# Mutating a Minibinder Against a PTS EIIA Type-2 Domain

The target was a PTS EIIA type-2 domain-containing protein from Myxococcia.

Target sequence: MLAELLHPERVRVGLELADKEAALRAVAALLTMPEGTANEEAVYDVLLERERLASTGVGSGVAIPHGRYDGVAELRAAVAVCPAGVDFNAVDGLPVKIFVAIIGPRSMPQKHLAALAGVSRVLRDTVKRAALLNAVDNAEAYGALVDA

Starting binder sequence: SRPLTPEERVLKRSLIHAKLAAKAGKEGDEFSVYDNLGEMFSVLKKSGVISLEDADKSRRQAKVAEKAIKAAKKGDEKELKRLVRELFKIKNE

Backbone model:
């Protein structure tokens, strides 16, 4: 589930993000961890390309940027939290504060669908969203997401 | 023209992702079919259109979702959009 896709180095809270581009760059950088940021620009391009087709802001302060990236062997996720919020053209018109980004190889389309739908199920929970927004550090936020 | 209601906004966004999924199906791009359906279902689940609390509605919507995947893979945009609207109809019963 979401816990299987996460890594402690791919969760970051307390971010200040000026706009959609900054938000996508932040999660792209996180998605390259722990290996390092060498592929950051390629991951960013994937996320931006999909976002431009239609916004991935799913409402209530949540967006799920995503795309196909064959540079990873398995699906992976990253979480960025920006308490001030980012204008993201979300479905409900509200700023996005929680970004859960997912990339995966073309070989795993069904897992990709399941991951996207599963994130929204988890983040429909107002308690879970509040825990992320109020987390004092990355470890606390990571723990809130993996302790279903 | 009037502002869209929250439910109308969700429907409009879902239909955009559905169109993208059906287009991918016509092109034989299986990954993009599932990618766009995943976002569509994500919007529908986040908004509460797809029920988590009513077992009968949830079961019926799961069957509609299975048909939606098949329609998208065939590139059948019209049928896919009809099935998306059916999810809303079930929600509002």
């Amino acid at each position: 589930m979401l816990a299987e896709l996460l890594h402690p180095e791919r969760v970051r809270v307390g971010l200040e993000l000026a706009d959609k581009e900054a938000a996508l760059r932040a999660v792209a950088a996180l998605l390259t961890m722990p290996e390092g940021t060498a592929n950051e620009e390629a991951v960013y391009d994937v996320l931006l390309e999909r976002e431009r087709l239609a916004s991935t802001g799913v409402g209530s302060g949540v967006a799920i940027p995503h795309g196909r990236y064959d540079g990873v062997a398995e699906l992976r996720a990253a979480v960025a939290v920006c308490p001030a919020g980012v204008d993201f053209n979300a479905v409900d018109g509200l700023p996005v504060k929680i970004f859960v980004a997912i990339i995966g190889p073309r070989s795993m389309p069904q897992k990709h669908l399941a991951a996207l739908a599963g994130v929204s199920r988890v983040l429909r929970d107002t308690v879970k969203r509040a825990a992320l927004l109020n987390a004092v550090d990355n470890a606390e936020a990571y723990g809130a997401l993996v302790d279903a | 023209s009037r502002p869209l209601t929250p439910e109308e906004r969700v429907l409009k966004r879902s239909l955009i992702h559905a169109k993208l999924a059906a287009k991918a199906g016509k092109e034989g791009d299986e990954f993009s079919v599932y990618d766009n359906l995943g976002e569509m279902f994500s919007v529908l689940k986040k908004s509460g259109v797809i029920s988590l609390e009513d077992a009968d509605k949830s079961r019926r919507q799961a069957k509609v979702a299975e048909k939606a995947i098949k329609a998208a893979k065939k590139g059948d945009e019209k049928e896919l959009k009809r099935l998306v609207r059916e999810l809303f109809k079930i929600k509002n019963e």

All structures and outcomes described here came from computed predictions, not from measurements.

## Step 1: R9L

Arg9, in the binder's first helix, only grazed target Val91. Put simply, R9L was predicted to make the binder stick far less tightly. The variant had no reliable bound structure, a loss that so small a contact did not explain. The starting design was kept.

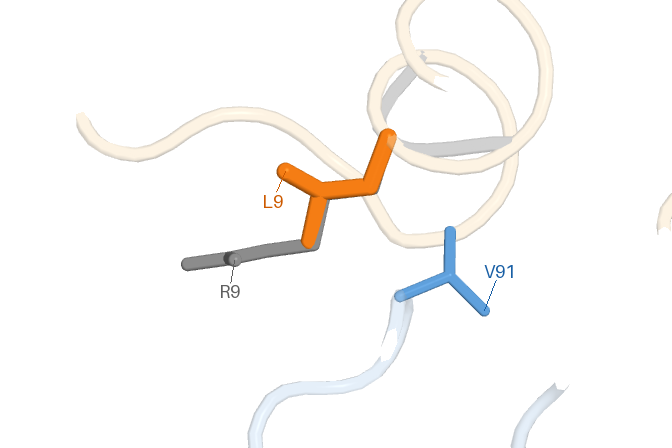
R9L near target Val91, overlaid on the earlier pose, with the old side chain gray, the new one orange and target residues blue. Throughout, dashed lines are the polar contacts of just the one model drawn; the text counts only contacts that most of the models share.

## Step 2: V10I/E53D

Binder Val10, in helix 1, brushed target Val91, while the binder's loop residue Glu53 formed a salt bridge with target Arg124. With V10I/E53D, predicted affinity fell sharply. No convincing complex emerged, and the pair was dropped without showing which mutation was responsible.

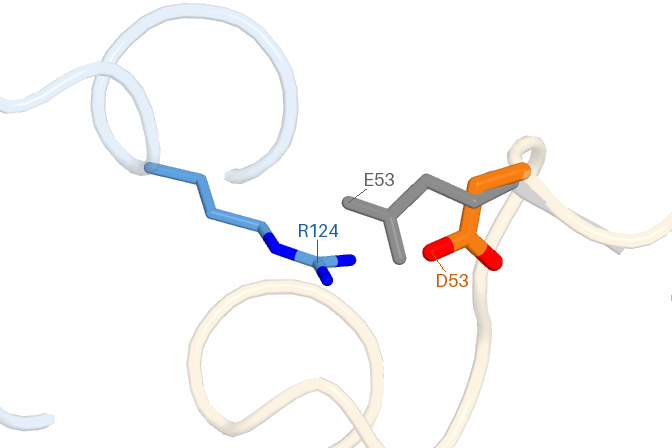
E53D and target Arg124, overlaid on the earlier pose.

## Step 3: L20I/N36D

Binder Leu20, in helix 1, rested against target Leu53, and Asn36, in helix 2, hydrogen-bonded to target Arg50. Modelling L20I/N36D suggested much poorer binding. The binder's placement became uncertain, and both mutations were discarded. Branching near the backbone or the added charge may have disturbed the fit, but the two were not separated.

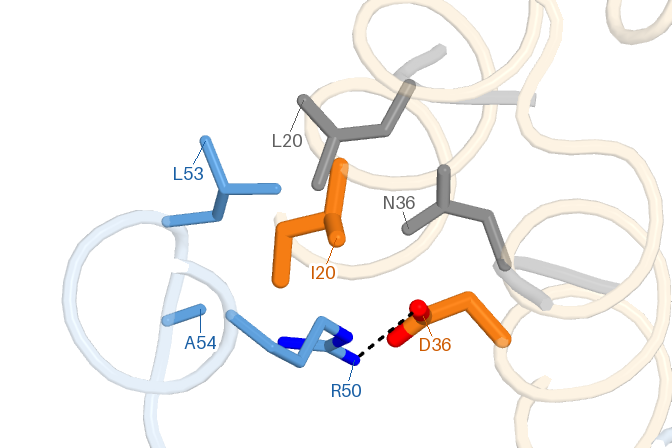
L20I/N36D with target Arg50, Leu53 and Ala54.

## Step 4: E53D

This step shortened only binder Glu53, the loop partner of target Arg124. In the prediction, E53D left the binder far less tightly attached and was rejected. No dependable pose remained. Aspartate keeps the charge but is one methylene shorter, so the salt bridge probably needed glutamate's reach. This mutation alone could have accounted for step 2.

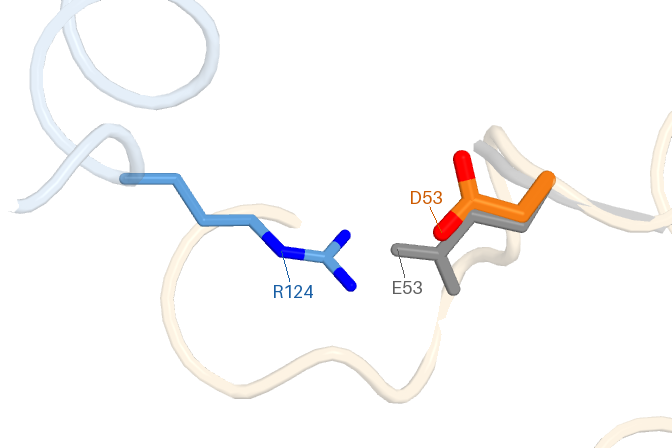
E53D alone beside target Arg124, superimposed on the earlier pose.

## Step 5: D35P/L52A

Binder Asp35, in helix 2, formed a salt bridge with target Arg50 and hydrogen bonds with target His66 and His112. The binder's loop residue Leu52 lay against target Arg121 and Arg124. When the binder carried D35P/L52A, its computed affinity dropped steeply. The variant found no clear pose and was set aside. Proline removes the carboxylate and strains helices, while alanine offers less packing surface, so either could have contributed.

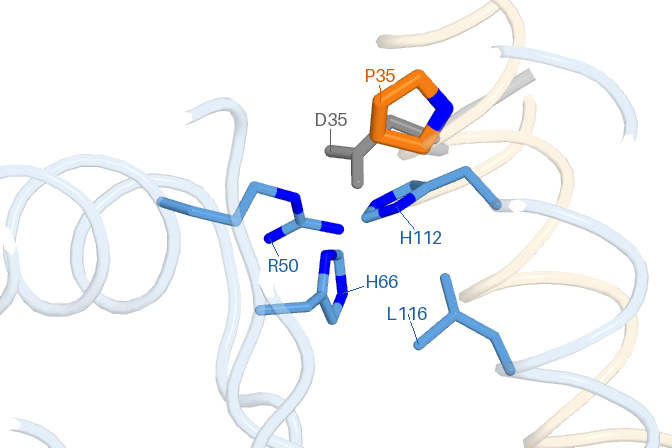
D35P overlaid on the earlier pose, with target Arg50, His66, His112 and Leu116.

## Step 6: D35H

Here binder Asp35, with its polar links to target Arg50, His66 and His112, was mutated alone. Evaluating D35H pointed to far weaker predicted binding, and aspartate was retained. The binder adopted a different pose, in which His35 leaned on target Leu116. A largely neutral ring probably could not replace a negative charge beside the target's arginine and histidines.

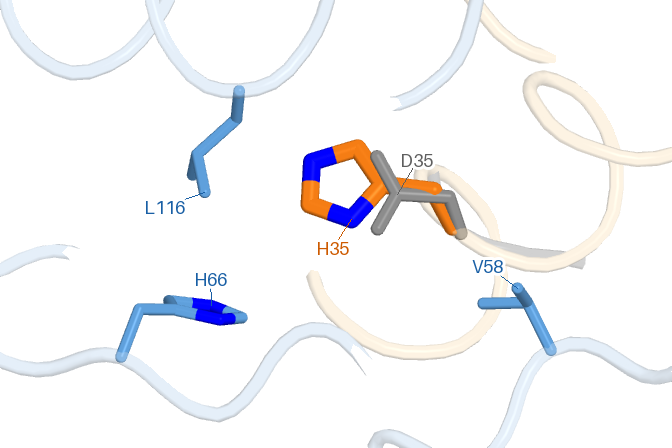
D35H with target Val58, His66 and Leu116, the old binder overlaid on the new pose.

## Step 7: R13D

From helix 1, binder Arg13 hydrogen-bonded to the target backbone at Ser55, Gly57 and Asn89 and lay against target Val91. In short, R13D was predicted to loosen the binder's grip greatly. It gave no trustworthy complex and was dropped. Arginine can donate hydrogen bonds to several backbone carbonyls at once, whereas a short, negative aspartate would probably repel them.

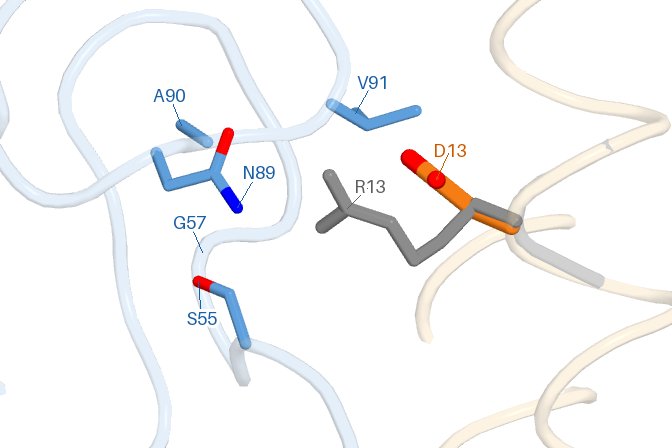
R13D overlaid on the earlier pose, near target Ser55, Gly57, Asn89 and Val91.

## Step 8: R13A/F31I

Binder Arg13 held the target's loop backbone, while Phe31, in helix 2, nestled among target Gly67, Arg68, Pro105, Arg106, Pro109 and His112. With R13A/F31I in place, expected affinity fell a long way. No bound arrangement was credible, and neither mutation was kept. Alanine cannot make arginine's side-chain hydrogen bonds, and isoleucine lacks phenylalanine's flat face, so either loss may have mattered.

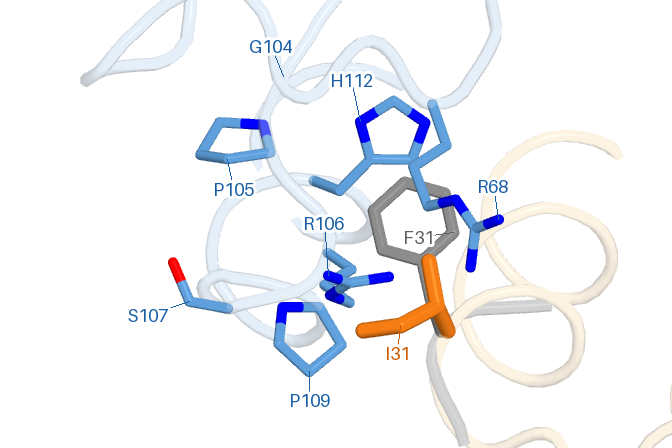
F31I superimposed on the earlier pose, among target Arg68, Pro105, Arg106, Pro109 and His112.

## Step 9: E39R

Binder Glu39, in helix 2, touched target Thr56 and His66 and hydrogen-bonded to the latter. Calculations on E39R suggested much poorer binding, so it was discarded. Its new contacts could not be established. A long, positive side chain may have crowded this site and been repelled by nearby target Arg50.

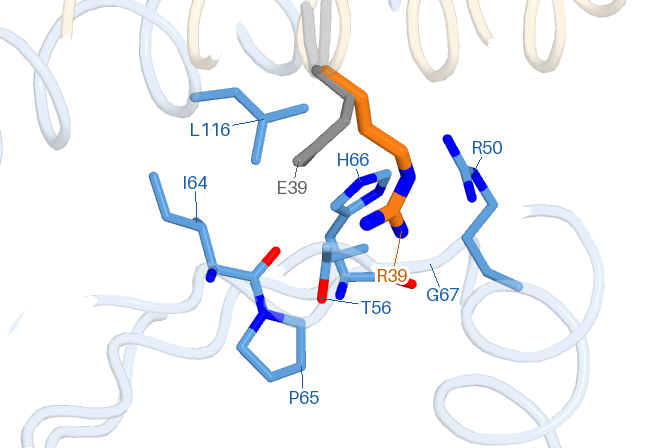
E39R overlaid on the earlier pose, with target Arg50, Thr56, His66 and Leu116.

## Step 10: R13Q

Binder Arg13, which linked target Ser55, Gly57 and Asn89, became glutamine. Put simply, R13Q made the modelled binder stick far less tightly. The pose was unresolved, and arginine stayed. Glutamine also donates hydrogen bonds, but it is shorter and uncharged, which suggested that polarity alone was insufficient.

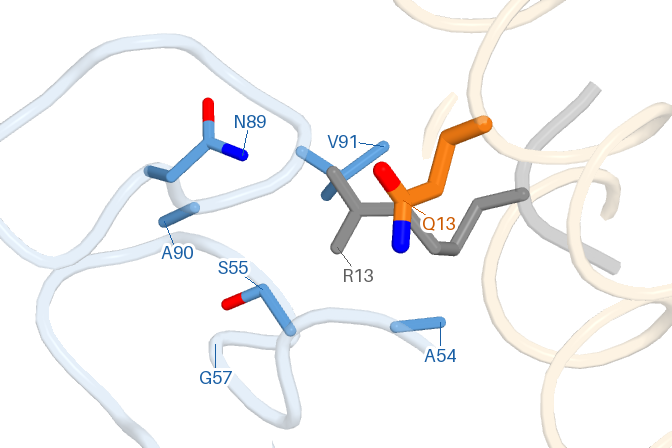
R13Q with target Ser55, Gly57, Asn89 and Val91.

## Step 11: F31V/S42L

In helix 2, binder Phe31 sat against the target patch around Pro105 and Pro109, and binder Ser42 hydrogen-bonded to target Ser120 and the backbone of target Leu116. Once the binder carried F31V/S42L, its predicted affinity fell heavily. The pair yielded no reliable pose and was rejected. Valine may have left a gap, or leucine may have crowded a small polar site.

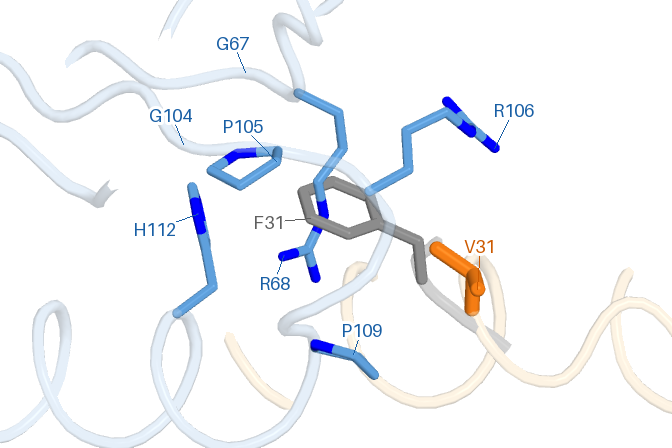
F31V among target Gly67, Arg68, Pro105, Pro109 and His112.

## Step 12: R13F/H17Y

Binder Arg13 gripped the target backbone, and His17, one turn along helix 1, hydrogen-bonded to target Arg50 and touched target Ala54. Modelling R13F/H17Y indicated far poorer binding. The binder could not be placed with confidence, and both mutations were dropped. Phenylalanine's lack of hydrogen-bond donors was a plausible cause, although tyrosine's bulk could also have interfered.

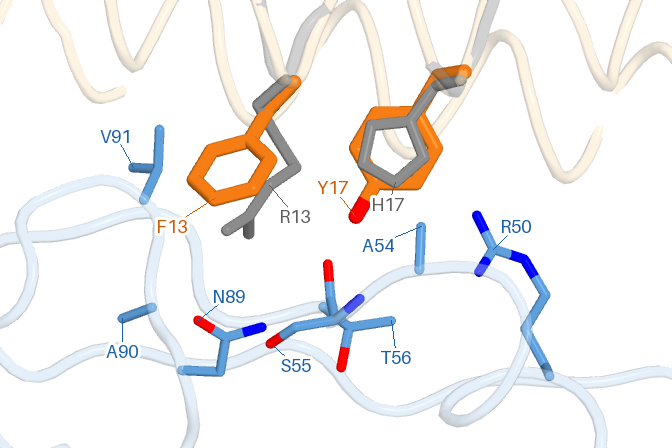
R13F/H17Y overlaid on the earlier pose, near target Arg50, Ala54, Ser55 and Asn89.

## Step 13: E30D/I50R

Binder Glu30, in helix 2, rested on target Pro109, and the binder's loop residue Ile50 made glancing contact with target Arg124. In brief, E30D/I50R was predicted to weaken attachment greatly and was not kept. No well-defined complex resulted. Arg50 of the binder may have repelled target Arg124, but the shortening of position 30 could not be excluded.

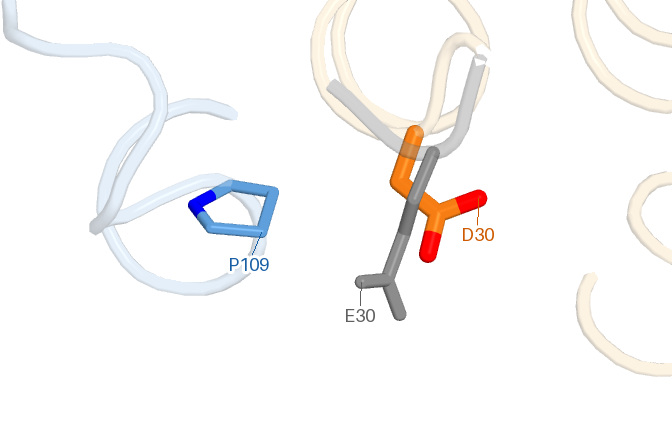
E30D beside target Pro109, superimposed on the earlier pose.

## Step 14: K46I

Binder Lys46, in helix 2, lay against target Val58, Val62, Leu123 and Arg124. It hydrogen-bonded to target Ser60 and sat near the like charge of target Arg129. With K46I, predicted affinity rose, and the variant became the best design so far.

Ile46 packed against target Val58, Gly59, Ser120, Leu123 and Arg124. A nonpolar side chain probably suited this largely hydrophobic patch and relieved charge repulsion. Elsewhere, binder Val43 reached target Val91, binder Lys45 met target Ser120, and the backbone of binder Ile50 hydrogen-bonded to target Arg124. In exchange, binder Phe41 lost touch with target Leu113, and binder Ser42 gave up some of its hydrogen bonding.

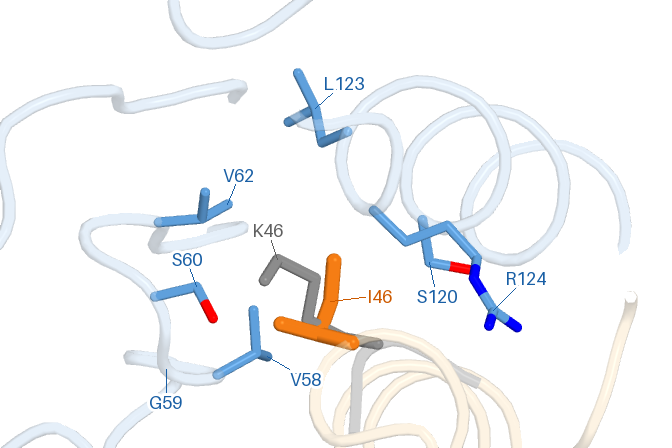
K46I with target Val58, Ser60, Val62, Leu123 and Arg124.

## Step 15: E39A/K45I

In helix 2 of the K46I design, Glu39 touched target Thr56 and hydrogen-bonded to target His66, while Lys45 rested on target Ser120. Calculations on E39A/K45I suggested better binding, and both mutations were carried forward with K46I.

Ala39 only skimmed target Arg50, His66 and Leu116. Ile45 packed against target Ala117, Ser120 and Arg121, and its backbone hydrogen-bonded to target Arg124. Binder Phe41 regained target Leu113, and binder Ser42 gained hydrogen bonds to target Ser120 and the Leu116 backbone. Isoleucine may have suited the arginine-bearing target helix better than lysine, and alanine may have eased crowding, but neither was tested alone.

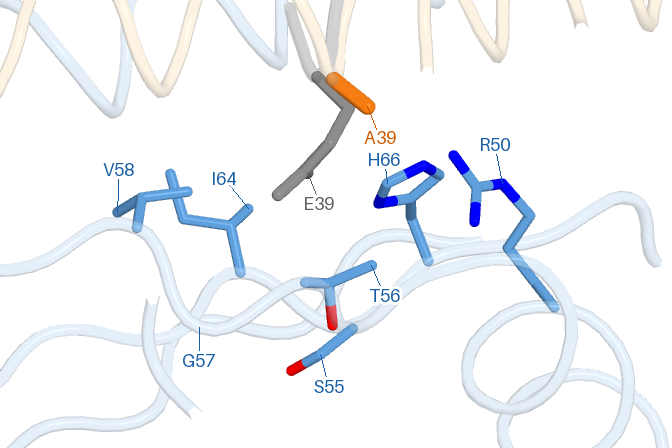
E39A with target Arg50, Thr56, Val58 and His66.

## Step 16: D35E

In the best design so far, binder Asp35 still linked target Arg50, His66 and His112. Put simply, D35E was predicted to leave the binder sticking about as before, and it was not adopted. Glu35 touched the same residues and kept the hydrogen bond to His66, but lost the salt bridge and the bond to His112. Set beside D35H, this suggested that negative charge mattered more than exact geometry, although the two were tested in different backgrounds.

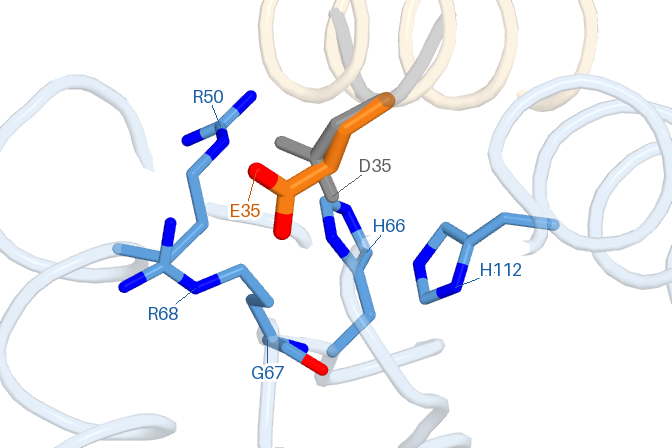
D35E with target Arg50, His66 and His112.

## Step 17: I46L

Binder Ile46 occupied the patch formed by target Val58, Gly59, Ser120, Leu123 and Arg124. When the binder carried I46L, its computed affinity held roughly steady, so isoleucine stayed. Leu46 kept these contacts except Gly59, and the backbone of binder Ser42 gained a hydrogen bond to target Ser120. The site apparently accepted either branching pattern in a hydrophobic side chain of this size.

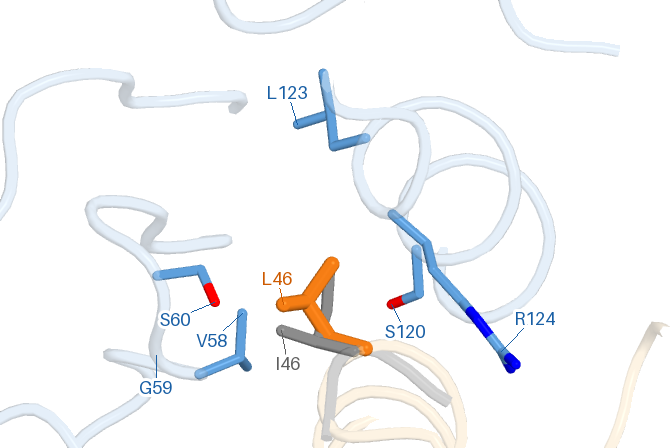
I46L with target Val58, Gly59, Ser120, Leu123 and Arg124.

## What the target wants from a binder

The best design overall carried E39A/K45I/K46I. Its interface was modelled with confidence, and its predicted binding was far better than that of the start.

Final binder sequence: SRPLTPEERVLKRSLIHAKLAAKAGKEGDEFSVYDNLGAMFSVLIISGVISLEDADKSRRQAKVAEKAIKAAKKGDEKELKRLVRELFKIKNE

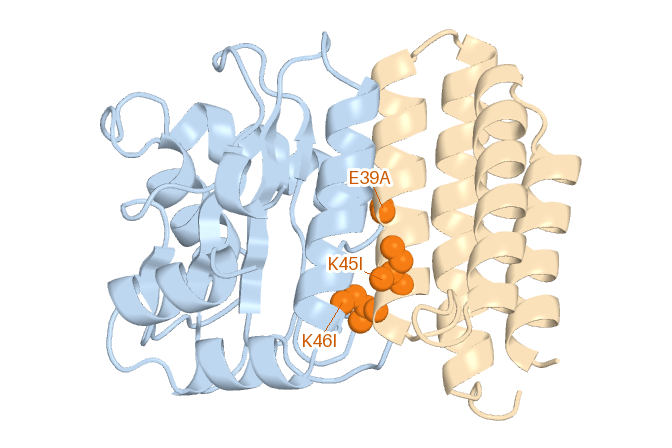
The final complex, with the target pale blue, the binder pale orange and the E39A/K45I/K46I side chains as orange spheres.

The predictions favored aliphatic side chains late in binder helix 2. The clearest case was position 46, where isoleucine or leucine faced target Val58 and Leu123. Isoleucine at 45 and a small alanine at 39 were favored as a pair.

They also favored specific charged residues on the binder: arginine at 13 for the target's loop backbone, an acidic residue at 35 for target Arg50, His66 and His112, and glutamate at 53 to reach target Arg124. The binder's aromatic Phe31 and small, polar Ser42 appeared to support the interface too, although they were mutated only in pairs.

The substitutions predicted to be worth avoiding were aspartate or glutamine at 13, histidine at 35, arginine at 39, aspartate at 53 and, for reasons the contacts did not reveal, leucine at 9.